# A minibinder against a slipin family protein

The starting design is a 92-residue minibinder built from strands and two helices, and the calculation finds no reliable way to seat it on its target, a slipin family protein from Nocardioidaceae. All structures and binding effects described here are predicted, not measured.

Target sequence: MSLRKITVHPGTQLVEHVRGTFSRVLEPGQHRRPRKATYLTVPTRTQVAHVAVQEVPTADGLTVRVSAAIRWTLADARRFVEVAEAPLDVVYLAVQVALRDAVASVAATEAITRLRVVVPDALRDAARATGAEVGVDVAEVVVKDVLLPVELRSAQAELVTARARGQAELEKARAETAALRSLANAAKLLDDHPALAQLRLVQALPYGASVKLTVE

Starting binder: ERSARLEVDEPKEDGSGKLERQVFTARKDKDGRITAEIDIGGRVVSKTFMANSENFLEDVIEFFRQLLLFFSDHNKPFILLAFQIVLQLARQ

Co-folded model of the target and the binder:
Amino acid sequence: MSLRKITVHPGTQLVEHVRGTFSRVLEPGQHRRPRKATYLTVPTRTQVAHVAVQEVPTADGLTVRVSAAIRWTLADARRFVEVAEAPLDVVYLAVQVALRDAVASVAATEAITRLRVVVPDALRDAARATGAEVGVDVAEVVVKDVLLPVELRSAQAELVTARARGQAELEKARAETAALRSLANAAKLLDDHPALAQLRLVQALPYGASVKLTVE
Amino acid sequence: ERSARLEVDEPKEDGSGKLERQVFTARKDKDGRITAEIDIGGRVVSKTFMANSENFLEDVIEFFRQLLLFFSDHNKPFILLAFQIVLQLARQ
């Protein structure tokens, strides 16, 4: 009879099987070790899993590049070791499928807004259902990068630039009209002051200019 | 009938030392018709106005606004002087 103890370290749990049958889950601390017991260590601390960049078609036939991250913790140590060979691969697949479905339902121009605001919650909810089956608690899914095709980005930039340029030209025209109207009002004052009008004419020209004014 | 002619020769913007000739003429006939012509570097633009029209000032402003957009900022002082001459001629 071996009355040995086993120590479970902080941030882990042990899944105990005795003679190949599930026995218990051990929390951090010291525990008695039964004969014929085997142990699997599972982490309990929060972890981040990265979903690699995918090229995903949109509803309007364009392709966007999308990456995401999954923040998760252990929910059930027994399920985590017994249900799936690679529990996180099951969660990854669920997120990948849900992401593809979400992008496929929107136009490329809508994708950036929806993927950052609405879609993360739907991805989390889809991942939670699958996560529970394999002993994983999905706290959050974050959509990291969303890149539109280069051609669409270029076309949008050209449109923004053209609109800004058109507005600037309108403001310039309004300012020039106002300046001419102001000058016309000032010229009425100069009608009463002929010597001042002549002085202003000489002062308006750049250095080095040759001027001849003839009035008949 | 009244007329005015403004001639300004000034150094070109390109730093060559060559002069650019700028010529403005305006004449007012007995009926109040003002014909204005501006010639900057051989580019000639003209317009006729009626000094006694209710729209005279607006028409002159619009024409000179278009000139300011059409010619470079380098020519702006000349164009503004021509504008003042048209207004002065209309009042006489």

Mutations are always in the binder, and residues numbered above 92 belong to the target. Each trial is compared with the baseline, the best design up to that point.

## The first helix and first strand

Trial 1, R65K, is predicted to strengthen binding and becomes the baseline. The binder now takes a definite pose, with K65 of its first helix against target A173. Lysine keeps the positive charge with a slimmer tip, which may fit this surface more easily.

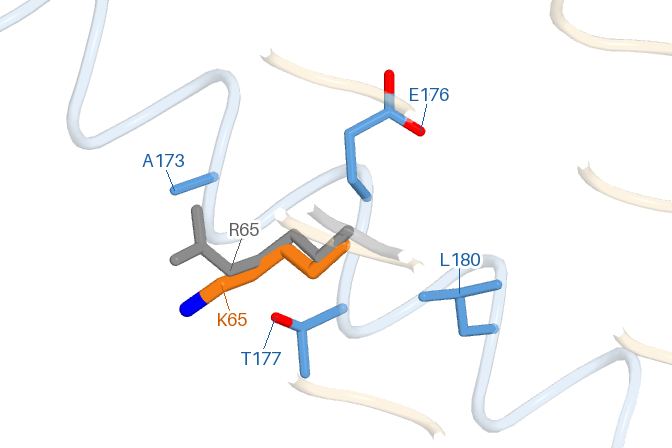
R65K near target A173, E176, T177 and L180, with the old side chain gray, the new one orange and target residues blue. Only one of the repeated predictions is pictured each time, with dashes for its possible hydrogen bonds; a bond that most other predictions lack is treated as absent in the text.

Trial 2 combines R5N+L6Y+I61W+I85G, and computed binding drops sharply, leaving no dependable pose. In the baseline, binder R5 pairs its backbone with target T214, L6 and, faintly, I85 touch L213, and I61 rests on L180 and R181. The larger rings may crowd these sites, though no single mutation can be blamed.

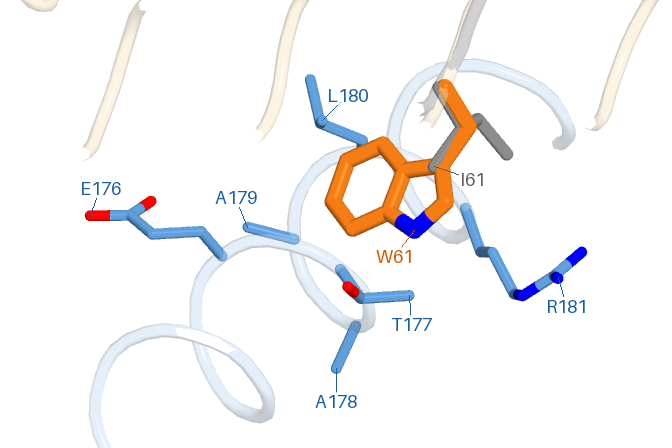
I61W laid onto the earlier design's pose, beside target E176 through R181.

With S3K+V8F+E10Y+L68W in trial 3, the modelled interaction gets much weaker and the pose is lost. Binder S3 had paired with the backbone of target E216, while V8 lay against L205 and V211, E10 against A209, and L68 against E176 and L180. Every replacement is larger, so crowding is plausible.

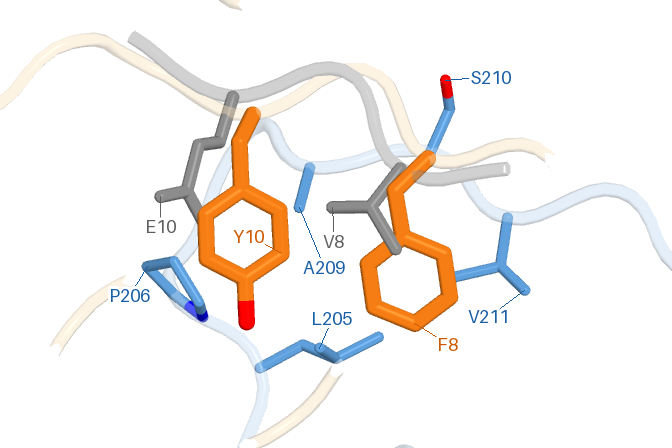
V8F and E10Y with target L205, P206 and A209 through V211.

Trial 4, A4Y, leaves computed binding about level and is not kept. Alanine only grazes target T214 and V215, whereas tyrosine settles against V215. Binder R91 meanwhile loses its packing and hydrogen bond with target A187, perhaps cancelling any gain.

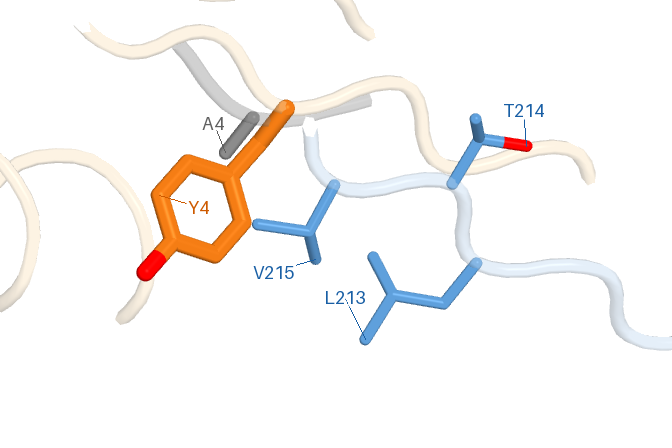
A4Y beside target L213, T214 and V215.

R2H, in trial 5, makes no appreciable predicted difference and is set aside. Either side chain merely brushes target E216, suggesting that this end of the strand contributes little. The hydrogen bond from binder R91 to target A187 disappears here too.

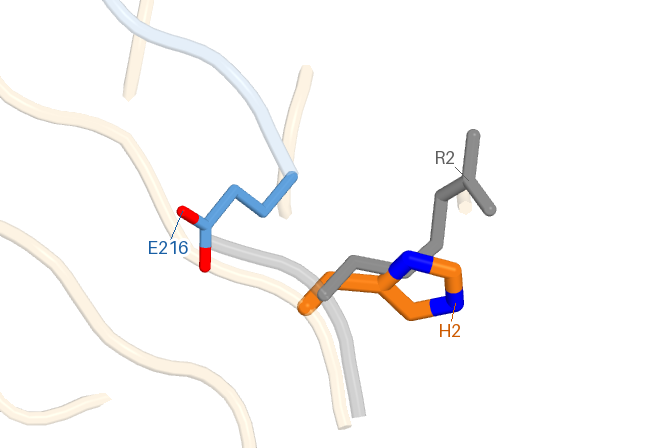
R2H next to target E216.

## Across the strand and both helices

Trial 6, E7D+E58N+I61V+L81E, is strongly disfavored by the calculation and has no trustworthy pose. Binder E7 had paired with target K212, E58 had formed a salt bridge with R181, and I61 had leaned on L180 and R181. L81E puts a charge where leucine met target L201, A204 and L205, a likely cost because burying a carboxylate strips away its water.

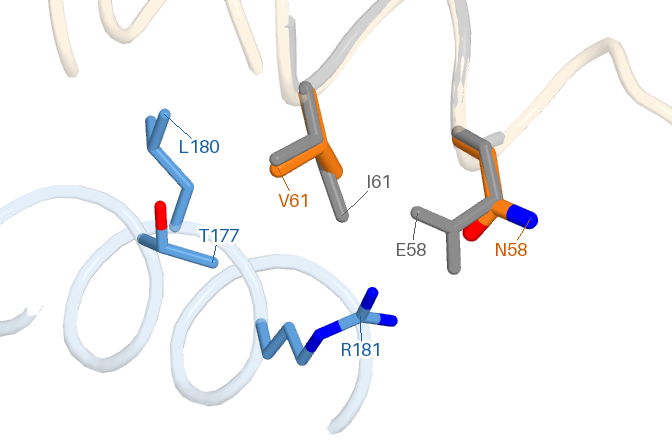
I61V and E58N laid onto the earlier design's pose, near target T177, L180 and R181.

In trial 7, R2K+A4T+E7D+F64V lowers computed binding, and the placement is again uncertain. Binder R2 and A4 were only marginal contacts. Shortening E7, which lay along target K212, or shrinking F64, which covered target L180, may matter more.

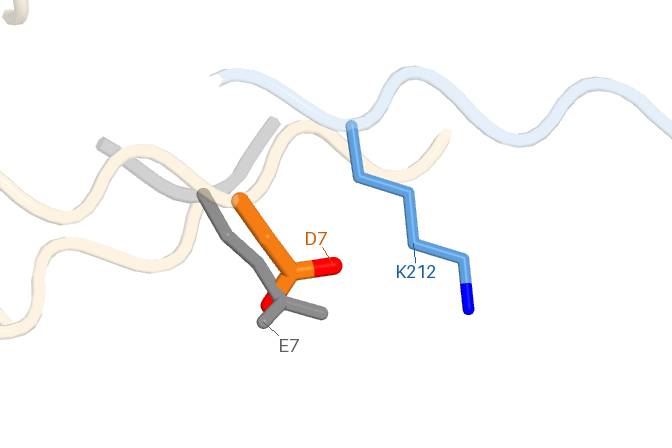
E7D beside target K212.

Trial 8, R2E+E58N+L81Y+F83D, is predicted to weaken binding greatly, with no settled pose. Besides changing the peripheral R2, it removes the acid that paired with target R181 and enlarges binder L81. It also puts aspartate where F83 covered target L180, L183 and A184, a nonpolar patch that probably suits a charge poorly.

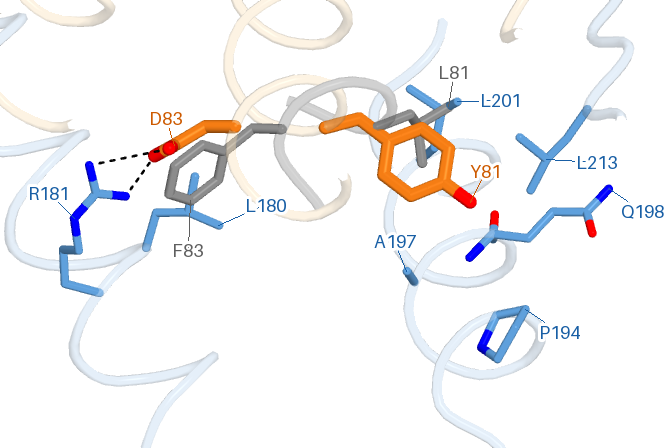
L81Y and F83D with target L180, R181, P194, A197, Q198, L201 and L213.

For L57F+K65F+L69E+L81G in trial 9, the modelled interaction is far weaker and no pose holds. Binder L57 had skimmed target A184, K65 had touched A173, and L69 had touched K172 and A173. Glycine at 81 removes a hydrophobic side chain and tends to loosen a helix, though its share of the loss is unknown.

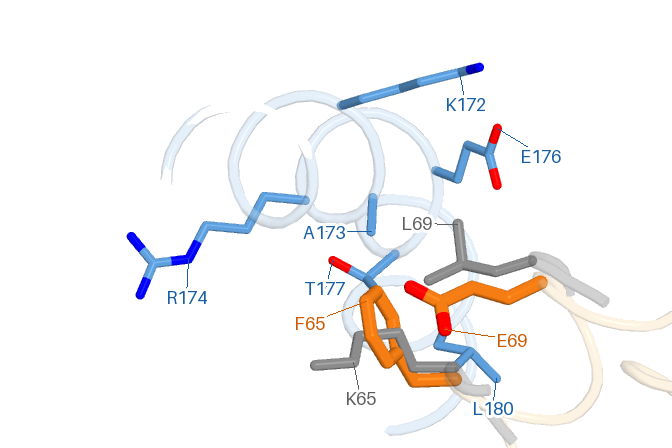
K65F and L69E near target K172 through R174, E176, T177 and L180.

## The second helix and its surroundings

Trial 10, Q84V, sends computed binding sharply up and becomes the baseline. Glutamine made only glancing contact with target L183 and L201, whereas valine nestles among A186, L190 and L201. A compact nonpolar side chain apparently suits this greasy site better than an amide.

The first helix finds new partners too: binder F64 meets target L183, K65 meets L180, and L68 meets A179. Binder I61 loses its packing on target L180 and R181, and the E58 salt bridge goes, so that ion pair appears dispensable.

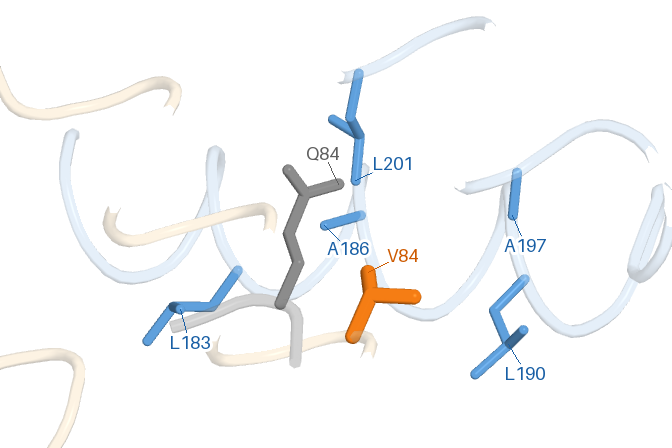
Q84V among target L183, A186, L190, A197 and L201.

F24L+V45F+I61K+P77A, in trial 11, is favored by the calculation and carried forward whole. Binder positions 24 and 45 have no lasting target contact, position 61 stays marginal, and A77 sits against target A204 and L205 as proline did. Binder I85 gains packing on target L213, but the contacts do not reveal which mutation helps.

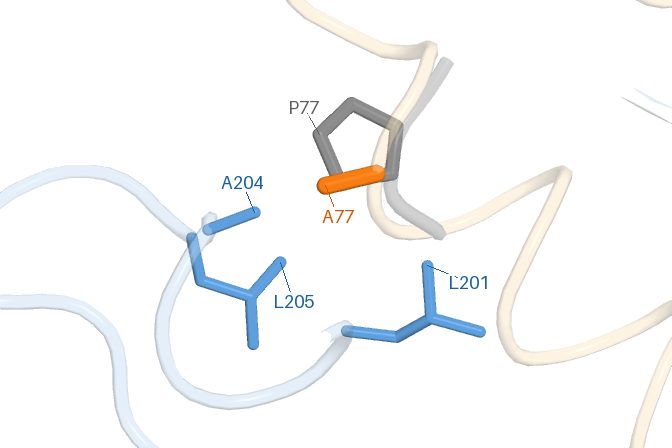
P77A near target L201, A204 and L205.

Trial 12, R33K+L68F+H74R+L80A, makes the modelled interaction much weaker. Binder position 33 stays off the interface, 74 still grazes target P206, and F68 adds S182 to its contacts with A179 and L183. Alanine at 80 gives up leucine's packing on target S182 and L183, and binder K76 loses its hydrogen bond to S182. An underfilled site at 80 is a plausible cause.

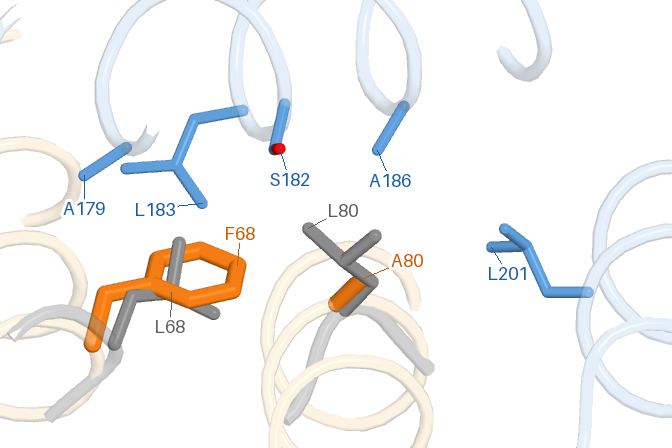
L68F and L80A with target A179, S182, L183, A186 and L201.

Computed binding goes down in trial 13, with D9F+F64Y+F83Y+L87F. Binder position 9 keeps its backbone pairing with target S210, position 64 stays on L183, and K61 gains L180. However, Y83 loses target A186 and A187, while F87 loses A187 and only skims L190. This alanine-rich surface seems to fit the original side chains more closely.

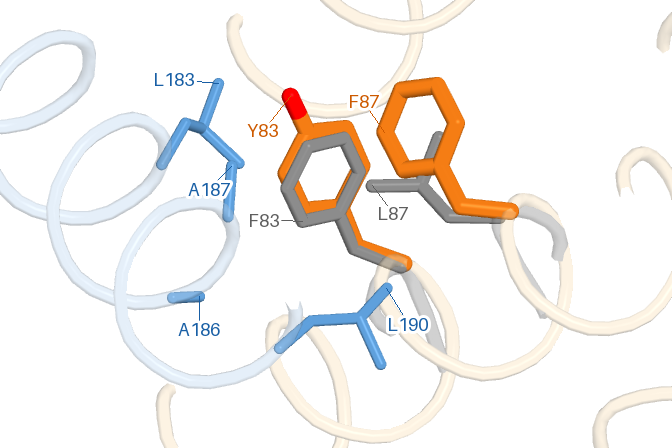
F83Y and L87F facing target L183, A186, A187 and L190.

Trial 14, L81M, leaves predicted binding essentially unchanged and is not adopted. Methionine keeps leucine's packing on target L201 and V202, while a backbone hydrogen bond replaces the packing on Q198. Binder I85 picks up Q198 as Q88 lets go of it, an apparently even exchange.

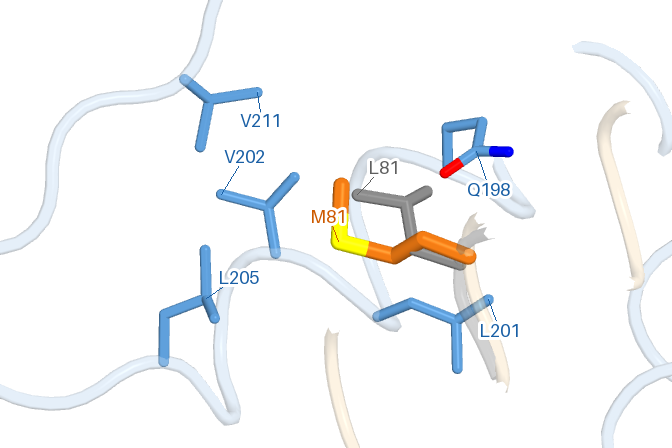
L81M among target Q198, L201, V202, L205 and V211.

P11F+K61R+K65L+L80V, in trial 15, is predicted to weaken binding. Binder position 11 loses its faint touch on target Y207 through A209, R61 remains marginal, and L65 adds A179 to L180. Valine at 80 makes only light contacts, while binder F83 slips off target A186 and A187 and L87 off A187. As in trial 12, a smaller residue at 80 accompanies looser packing, without being tested alone.

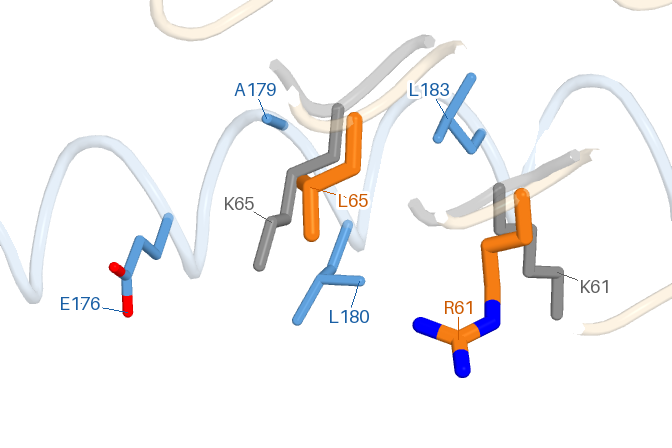
K65L and K61R near target E176, A179, L180 and L183.

## The edges of the interface

In trial 16, E10M has no clear effect on computed binding, and the baseline stands. Methionine lies against target P206 and A209 just as glutamate did, suggesting that the charge matters little here.

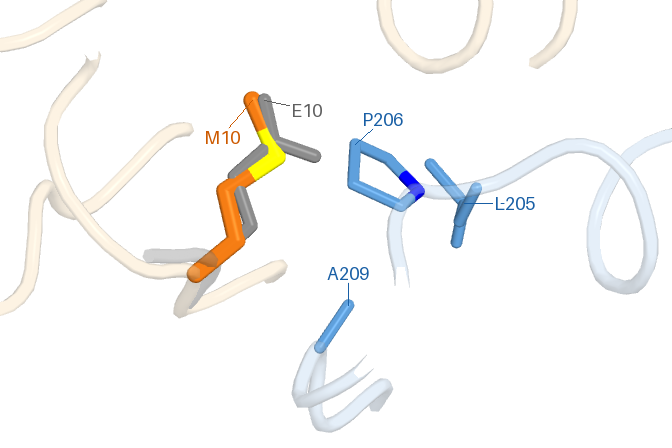
E10M beside target L205, P206 and A209.

Trial 17, G41A, is neutral in the calculation and is not retained. This binder loop position makes no persistent target contact with either residue.

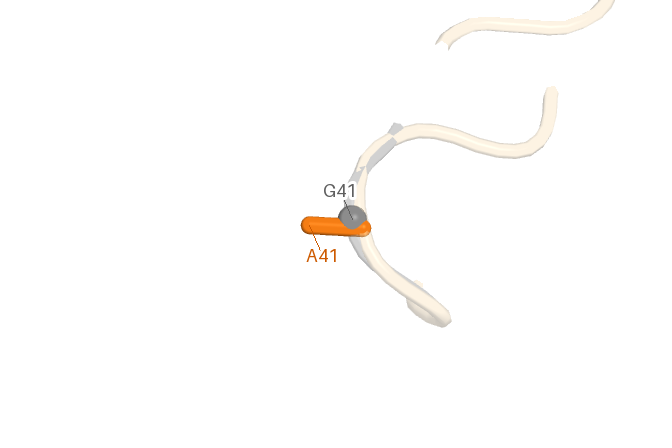
G41A, with no target residue close enough to be drawn.

With R5D+E10M+G41A+N75Y in trial 18, the modelled interaction gets stronger, and all four are kept. Binder D5 preserves the backbone pairing with target T214, M10 stays on P206 and A209, and positions 41 and 75 have no stable target contact. Binder H74 now packs against target P206. Since E10M and G41A were each neutral alone, the gain may come from R5D, N75Y or the combination.

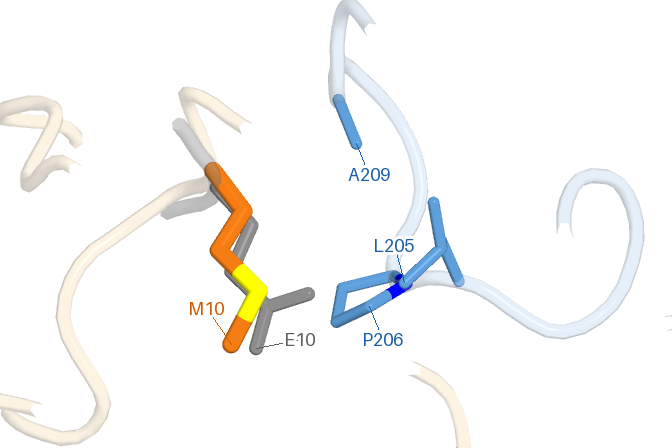
E10M in the combined variant, with target L205, P206 and A209.

## The interface as a whole

The trial 18 design is the best overall, with a confidently modelled interface and far stronger predicted binding than the start. It carries R5D+E10M+F24L+G41A+V45F+I61K+R65K+N75Y+P77A+Q84V.

Final binder: ERSADLEVDMPKEDGSGKLERQVLTARKDKDGRITAEIDIAGRVFSKTFMANSENFLEDVKEFFKQLLLFFSDHYKAFILLAFVIVLQLARQ

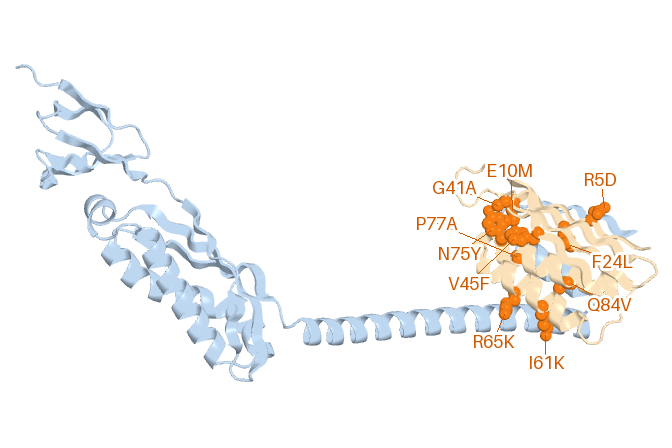
The final complex, target pale blue and binder pale orange, with side chains that differ from the start as orange spheres.

The predictions favor a binder that pairs with the target's terminal strand. Binder S3, D5, E7 and D9 form backbone hydrogen bonds with target E216, T214, K212 and S210, and positions 5 and 9 keep these bonds with very different side chains. Between them, aliphatic L6 and V8 cover target L213, L205 and V211.

Against the target's helices, the calculation prefers closely fitted nonpolar side chains. The clearest case is valine at binder 84, among target A186, L190 and L201. Around it, L80 and F83 cover target L183, L87 meets A187 and L190, and leucine or methionine at 81 meets L201 and V202. Binder A77 and I85 extend this surface, and F64 and L68 reach target L183 from the first helix. At the rim, lysine is preferred to arginine at binder 65, while K76 and Q88 hydrogen-bond to target S182 and Q198, and R91 forms a salt bridge with D191.

The predictions argue against glutamine at 84. More tentatively, because these changes came in groups, they discourage shrinking L80, placing charges at 81 or 83, putting glycine in the second helix, and forcing larger rings into positions 6, 8, 83 or 87.